# A three-helix minibinder against UPF0122 protein ABM34_03380

A lone tyrosine sat on a loop at one end of the binding site on UPF0122 protein ABM34_03380, from Bacilli. From there the site ran along a helical surface rich in leucine and isoleucine, with charged residues at its edges. All structures and outcomes here came from computation, and none was measured experimentally.

Target sequence: MDMKKTNEINLLYNFYHTLLTSKQDKYMNLYYVEDFSLGEIAEQLHVSRQAVLDNIHRSVSSLERFEKELNLIDKTQEIDDIANELSNLVSNKYSNDKELLALVTRISKINEM

Starting binder: MRPYERFYQGLVELLKVKGGGDLTEEERKEAERAMLDAYLSIADAIMARLEEYGELPAAEIARRIARRLIAEIKRFKREASQ

Co-folded model of the target and the binder:
Amino acid sequence: MDMKKTNEINLLYNFYHTLLTSKQDKYMNLYYVEDFSLGEIAEQLHVSRQAVLDNIHRSVSSLERFEKELNLIDKTQEIDDIANELSNLVSNKYSNDKELLALVTRISKINEM
Amino acid sequence: MRPYERFYQGLVELLKVKGGGDLTEEERKEAERAMLDAYLSIADAIMARLEEYGELPAAEIARRIARRLIAEIKRFKREASQ
């Protein structure tokens, strides 16, 4: 698997996953976040391996279309870079401040709910 | 419902109605503005919390980064308004 391609899909998923159906989101999370194989997902969800693959392909196509239509990742990349820098500092120096840590976590993952 | 959640719910409904058609320029600008407003709201809260630490050296570094973050968000908001 191309590591660059996987990272690109993870960015799309993290940003746009709330726009996917519940079923699409579940398959994508198991495959790209939890690192389950297609066979493991098929076994766990009692579907064929091809059905899992088809769902993931449709979900990736949807995520790519969302970014093509909205271009939000590209427009927010500089903001996200600075937010990650801030989050790293807060996590290292102010980990006891739960409110501040929650805020920097929220801005780093603004579309994850 | 939080503003960011309302923004995404609106996008889901719009995309379903359009059947995968392109967003208008005005719809894209509205989505962009709503997203940047959410970023700014959270960034302002971060800065307010950091101000409570006063003149500690690590807090001053964090405030400097937060000011850069706010400035970047505001720059994009100005562009989105044009």

Binder helix 1 lay against target L19, F66 and L70, helix 2 crossed target L103, I107 and I110, and helix 3 followed the target from Y94 back to K75. Each trial mutated the incumbent, the best design up to that point, and was compared with it.

## The N-terminus and the central helices

Trial 1 combined R2D+A66Y. Binder R2 rested against the like-charged target R106, while A66 only grazed target L86. Predicted binding was far weaker, and the variant had no reliable placement on the target. Aspartate should suit a neighbouring arginine, so crowding by the tyrosine seemed the likelier cause, but neither mutation was tested alone.

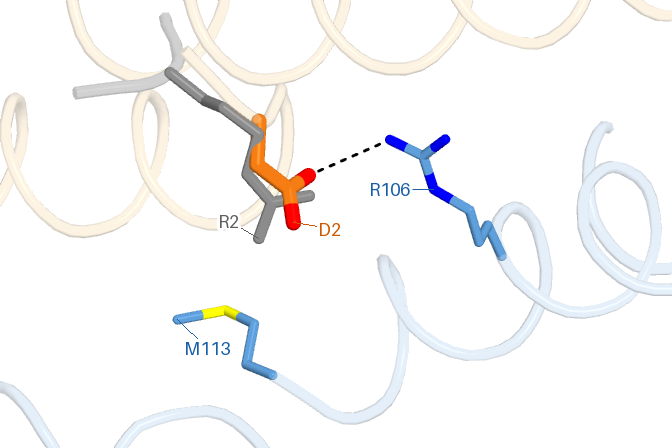
R2D beside target R106 and M113, with the old side chain in gray, the new one in orange and target residues in blue. Dashes in these pictures mark polar contacts in a single prediction; the text counts only contacts that most of the models share.

Trial 2 made R49M+A59L. Binder R49 formed salt bridges with target D97 and E99 and leaned on L100, and the backbone of binder A59 hydrogen-bonded to target Y94. Predicted affinity decreased sharply, leaving no dependable complex. Methionine could not replace the arginine's charge, a plausible cause, although the extra bulk at 59 may have contributed.

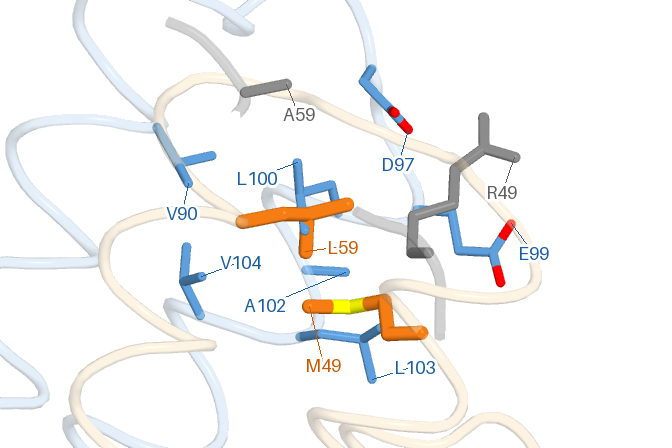
R49M+A59L laid onto the earlier design's pose, near target V90, D97, E99 and L100.

Trial 3 changed that salt-bridging arginine alone, with R49I. The variant was predicted to bind far more weakly, and its position on the target was uncertain. Replacing R49 was thus enough to do the damage, probably because the target's acidic pair needed a long, positively charged partner.

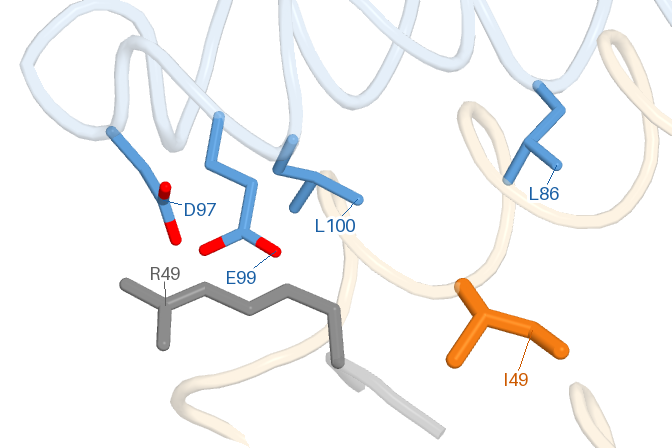
R49I laid onto the earlier design's pose, with target L86, D97, E99 and L100.

In trial 4, A31V+A45G altered two alanines of helix 2. The first brushed target L70, and the second sat against target L103. Predicted binding was much weaker, with no trustworthy pose. Glycine removes a methyl group, and both it and β-branched valine favor helices less than alanine does, so either mutation could have undermined this helix.

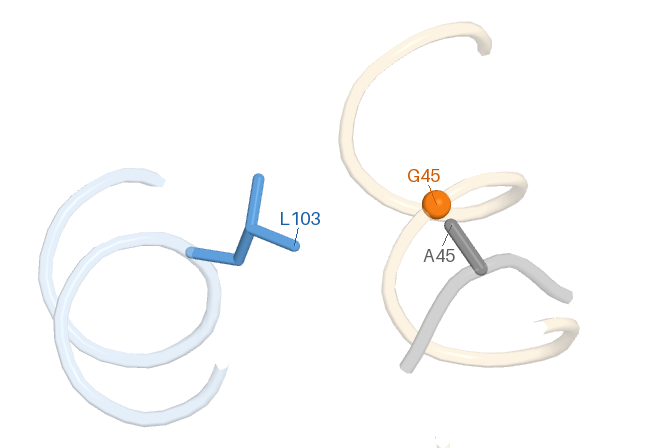
A45G opposite target L103.

Trial 5, L69G, addressed a helix 3 leucine nestled among target I79, I82 and A83. It was expected to hurt severely, and no convincing complex emerged. Removing the whole side chain presumably left a hydrophobic cavity and loosened the helix as well.

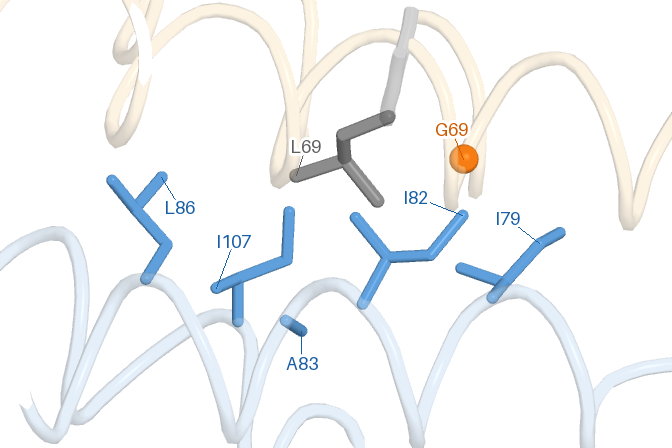
L69G laid onto the earlier design's pose, among target I79, I82, A83, L86 and I107.

## Around target L72, K75 and E78

Trial 6 introduced F76K near the end of helix 3, where the phenylalanine lay against target K75 and I79. Predicted affinity increased greatly, and the variant became the incumbent. The lysine kept the I79 contact and added a salt bridge to target E78, while binder F7 lost contact with target L72. A non-aromatic side chain may have fitted this charged edge better than a rigid ring, and the gain need not have come from the salt bridge.

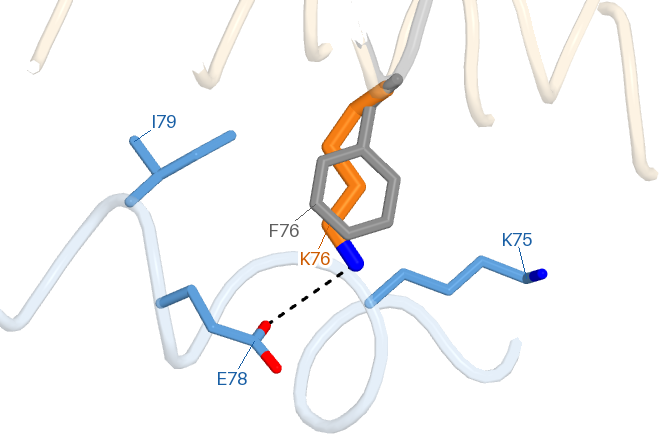
F76K with target K75, E78 and I79.

Trial 7 tested M35L, at a helix 2 methionine that touched target F15 and L72. The design was predicted to bind far more weakly and could not be placed with confidence. Leucine is similarly hydrophobic but branched and less adaptable, so it may have fitted poorly among the neighbours it had in this particular design.

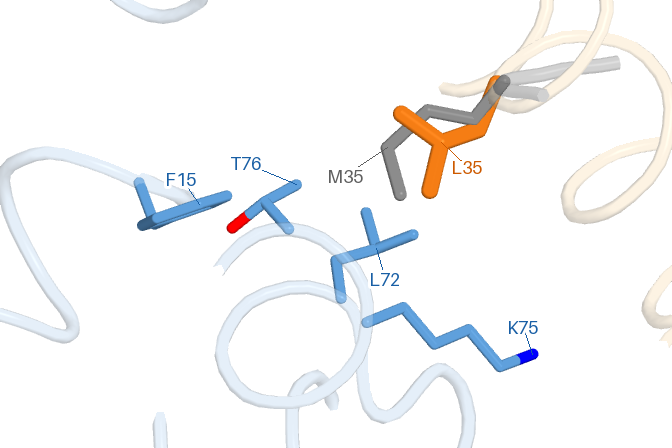
M35L near target F15, L72, K75 and T76.

## The rim of the interface

Trial 8 paired Y4E+R28K. Binder Y4 lay on target I110 and M113, and R28 made only glancing contact with target E69. Predicted binding was stronger, and both mutations were carried forward with F76K. Binder E4 retained the tyrosine's contacts and formed a salt bridge with target R106, while K28 settled against target E69. Helix 1 also gained contacts, through F7 with target L72, Y8 with the backbone of target I110, and L11 with target L19. Better charge pairing was a reasonable explanation, but neither mutation could be credited separately.

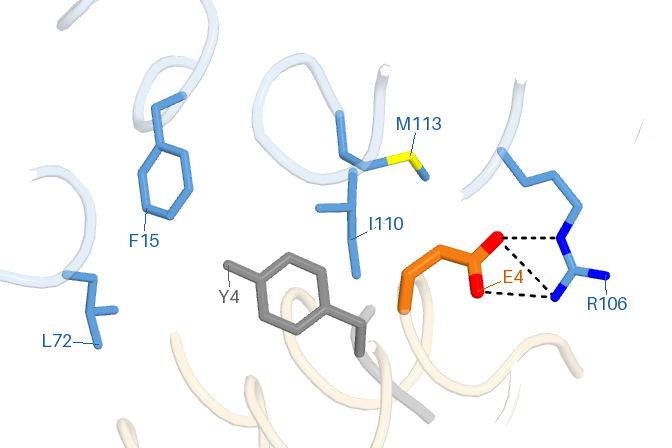
Y4E with target R106, I110 and M113, along with F15 and L72.

In trial 9, A58D replaced an alanine at the start of helix 3 whose backbone hydrogen-bonded to target Y94. Predicted affinity hardly moved, so the incumbent stayed. The aspartate rested against Y94 instead, apparently trading one modest interaction for another.

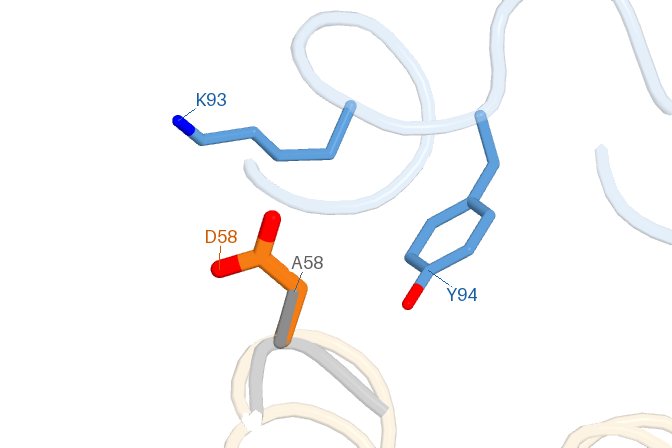
A58D beside target K93 and Y94.

Trial 10 made D22P+K76L. Binder D22, in a loop, paired with target R65 but sat near the like-charged E69, and binder K76 bridged to target E78 while touching I79. Predicted binding was about the same, and neither mutation was kept. Proline scarcely reached E69, leucine still contacted I79, and both salt bridges disappeared, as did backbone hydrogen bonds from binder G20 and A58. Unless the proline compensated, this suggested that position 76 needed an aliphatic contact more than a charge.

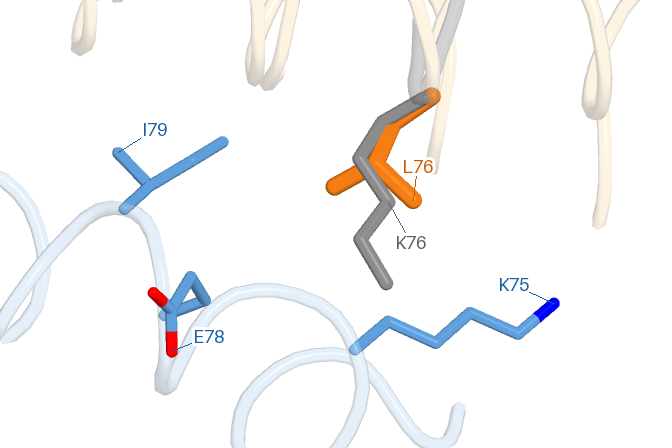
K76L with target K75, E78 and I79.

Trial 11 brought together E32K+A62L. Binder E32 had a salt bridge to target K75, and A62 lightly touched target L86, L89 and Y94. The pair was predicted to bind more weakly. Leucine packed against all three of those residues and target V90, and binder L69 gained target I107, but K32 kept only faint contacts. Reversing the charge beside K75 probably outweighed the added packing, although the leucine could also have been too large.

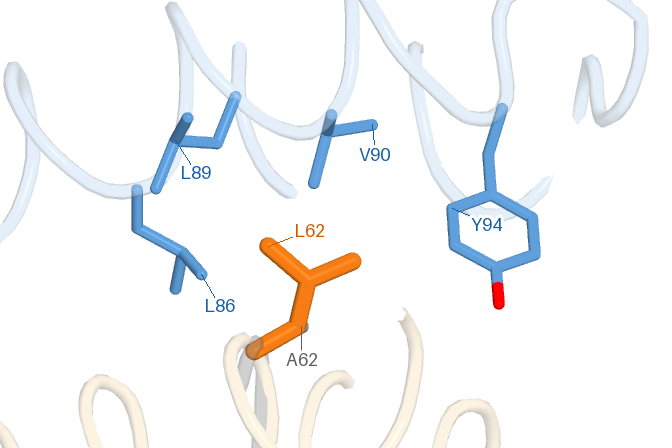
A62L among target L86, L89, V90 and Y94.

Trial 12 changed two loop residues with R2T+G20E. Binder R2 still lay against target R106, and the G20 backbone hydrogen-bonded to target R65. Predicted affinity was essentially unchanged, and the incumbent remained. Threonine largely withdrew from R106, glutamate formed a salt bridge with R65, and binder Y39 lost its hydrogen bond to target D80. Gains and losses may have cancelled, or these peripheral charges may have counted for little.

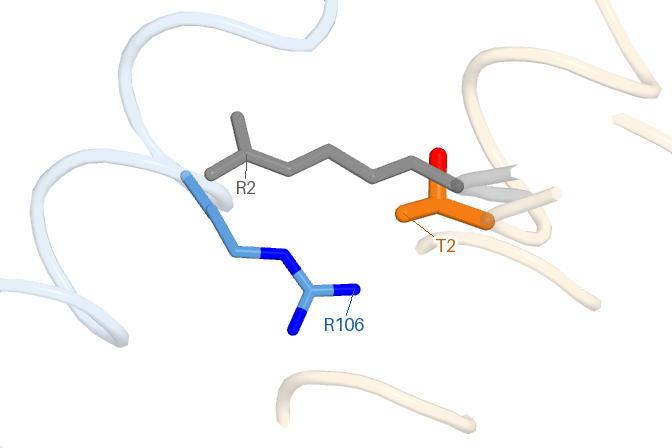
R2T next to target R106.

Trial 13, R2L, isolated the arginine facing target R106. It made no appreciable difference to predicted binding and was not retained. Leucine packed against R106 without the repulsion, but binder E4 lost its packing on target I110 and M113, and binder Y8 lost a hydrogen bond to the backbone of target F15. The two adjacent arginines seemed to have been no great liability.

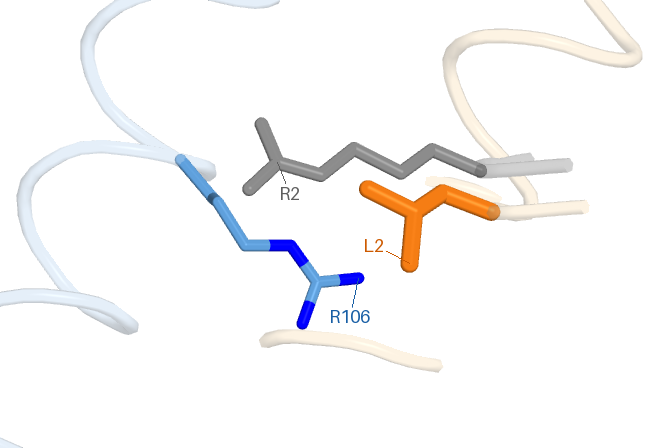
R2L next to target R106.

## The binder's helical faces

Trial 14 combined L15F+M35L. Binder L15 contacted target L19 and F66, while M35 now touched target F15, L72 and T76. This design was predicted to bind more tightly and took over as incumbent. The new phenylalanine extended to target L70, and L35 kept all three of the methionine's partners. Binder F7 gained target F15 and binder V12 gained target T18, though Y39 lost its hydrogen bond to target D80.

Alone, M35L had sharply decreased predicted affinity in trial 7, so its effect appeared to depend on context. The larger ring at 15 may have repacked the region to accommodate it, but Y4E+R28K had also arrived in between, and L15F was never tested alone.

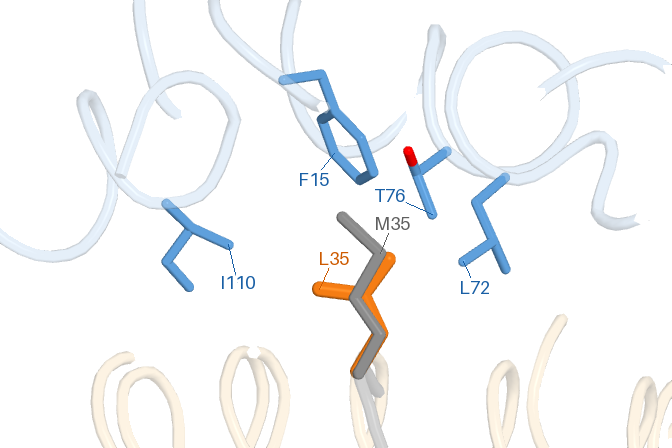
M35L among target F15, L72, T76 and I110.

Trial 15 made Y8K. The tyrosine hydrogen-bonded to the target backbone at F15 and I110 and lay against M113. Predicted affinity held level, and the incumbent was kept. Lysine still touched M113 and bonded to its backbone, and binder Y39 found target N111, while binder E4 lost its M113 contact and G21 its bond to target R65. The target's C-terminal loop seemed to accept more than one hydrogen-bonding arrangement.

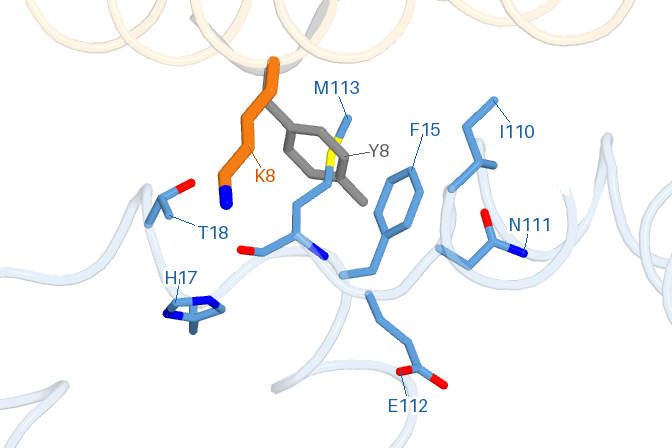
Y8K with target F15, H17, T18 and I110 through M113.

In trial 16, I65K+I73L altered two isoleucines of helix 3, the first lying on target E85 and L86 and the second on target I79. Predicted binding was far weaker. Lysine formed a salt bridge with E85 but gave up the packing, and L73 held no consistent target contact. The interface also shifted elsewhere: gains included a salt bridge from binder E55 to target K93, while binder L11, I46 and A59 lost contacts with target L19, I107 and Y94, respectively. New ion pairs apparently could not replace the hydrophobic fit, though the two mutations' shares were unresolved.

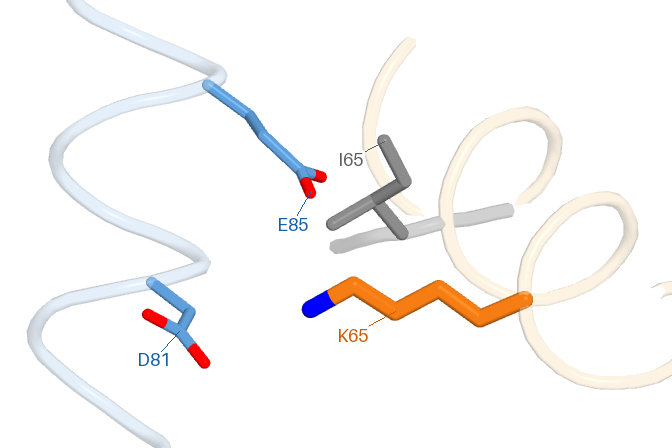
I65K near target D81 and E85, with the old binder laid onto the new pose.

Trial 17 tested Y8I+E72L. Binder Y8 had its two hydrogen bonds to the target backbone and its M113 contact, and binder E72 touched target I79, I82 and the like-charged E78. The pair was expected neither to help nor to hurt, and was not kept. Isoleucine retained only the M113 contact, leucine stayed on E78 and I79 but left I82, and binder G21 lost its bond to target R65. Relief of the repulsion may have balanced these losses, or both positions may simply have been tolerant.

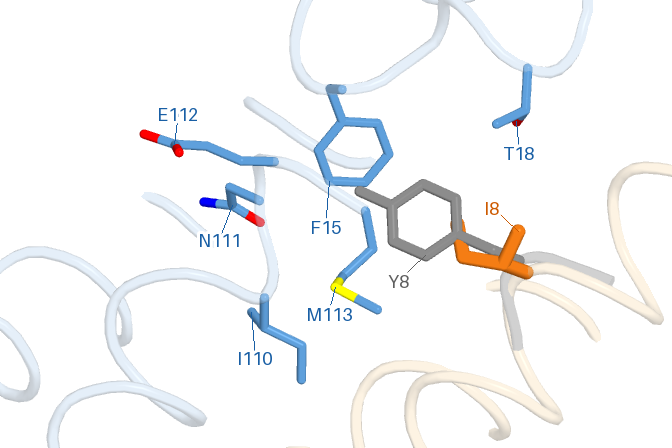
Y8I with target F15, T18 and I110 through M113.

## The interface as a whole

The best design came from trial 14 and carried Y4E+L15F+R28K+M35L+F76K. It was predicted to bind far more tightly than the start, with a confidently modelled interface.

Final binder: MRPEERFYQGLVELFKVKGGGDLTEEEKKEAERALLDAYLSIADAIMARLEEYGELPAAEIARRIARRLIAEIKRKKREASQ

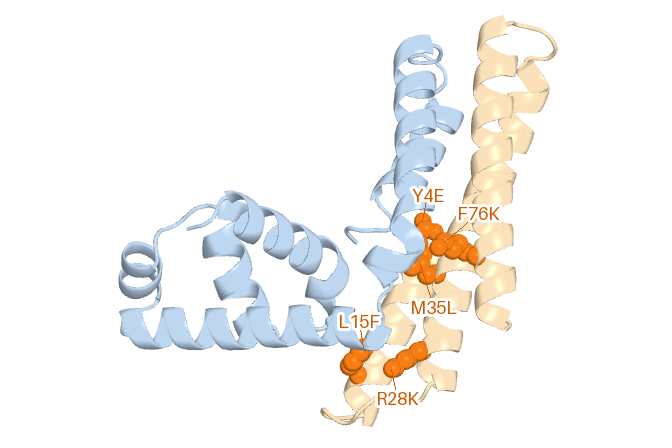
The final complex, with the target in pale blue, the binder in pale orange and side chains that differ from the start as orange spheres.

The predictions favored a continuous hydrophobic face across the binder's three helices. Binder F7, L11, F15 and L35 covered the patch around target F15, L19, F66, L70 and L72, with positions 15 and 35 best taken together. Binder Y39, I42 and I46, never mutated, occupied the centre around target L103 and I107. On helix 3, aliphatic I65, L69 and I73 followed target L86, I82 and I79.

Among the charges, the predictions most clearly favored arginine at binder position 49, facing target D97 and E99. The best design also paired binder E4, K28, E32 and K76 with target R106, E69, K75 and E78, respectively, although leucine served about as well at 76 alongside D22P. Binder positions 2, 8 and 58 each accepted substitutions with little predicted change.

The predictions argued against a hydrophobic residue at 49 and glycine at 69. On the less direct evidence of paired mutations, they also discouraged glycine at 45, a large ring at 66, a positive charge at 32, and giving up helix 3 packing for a salt bridge.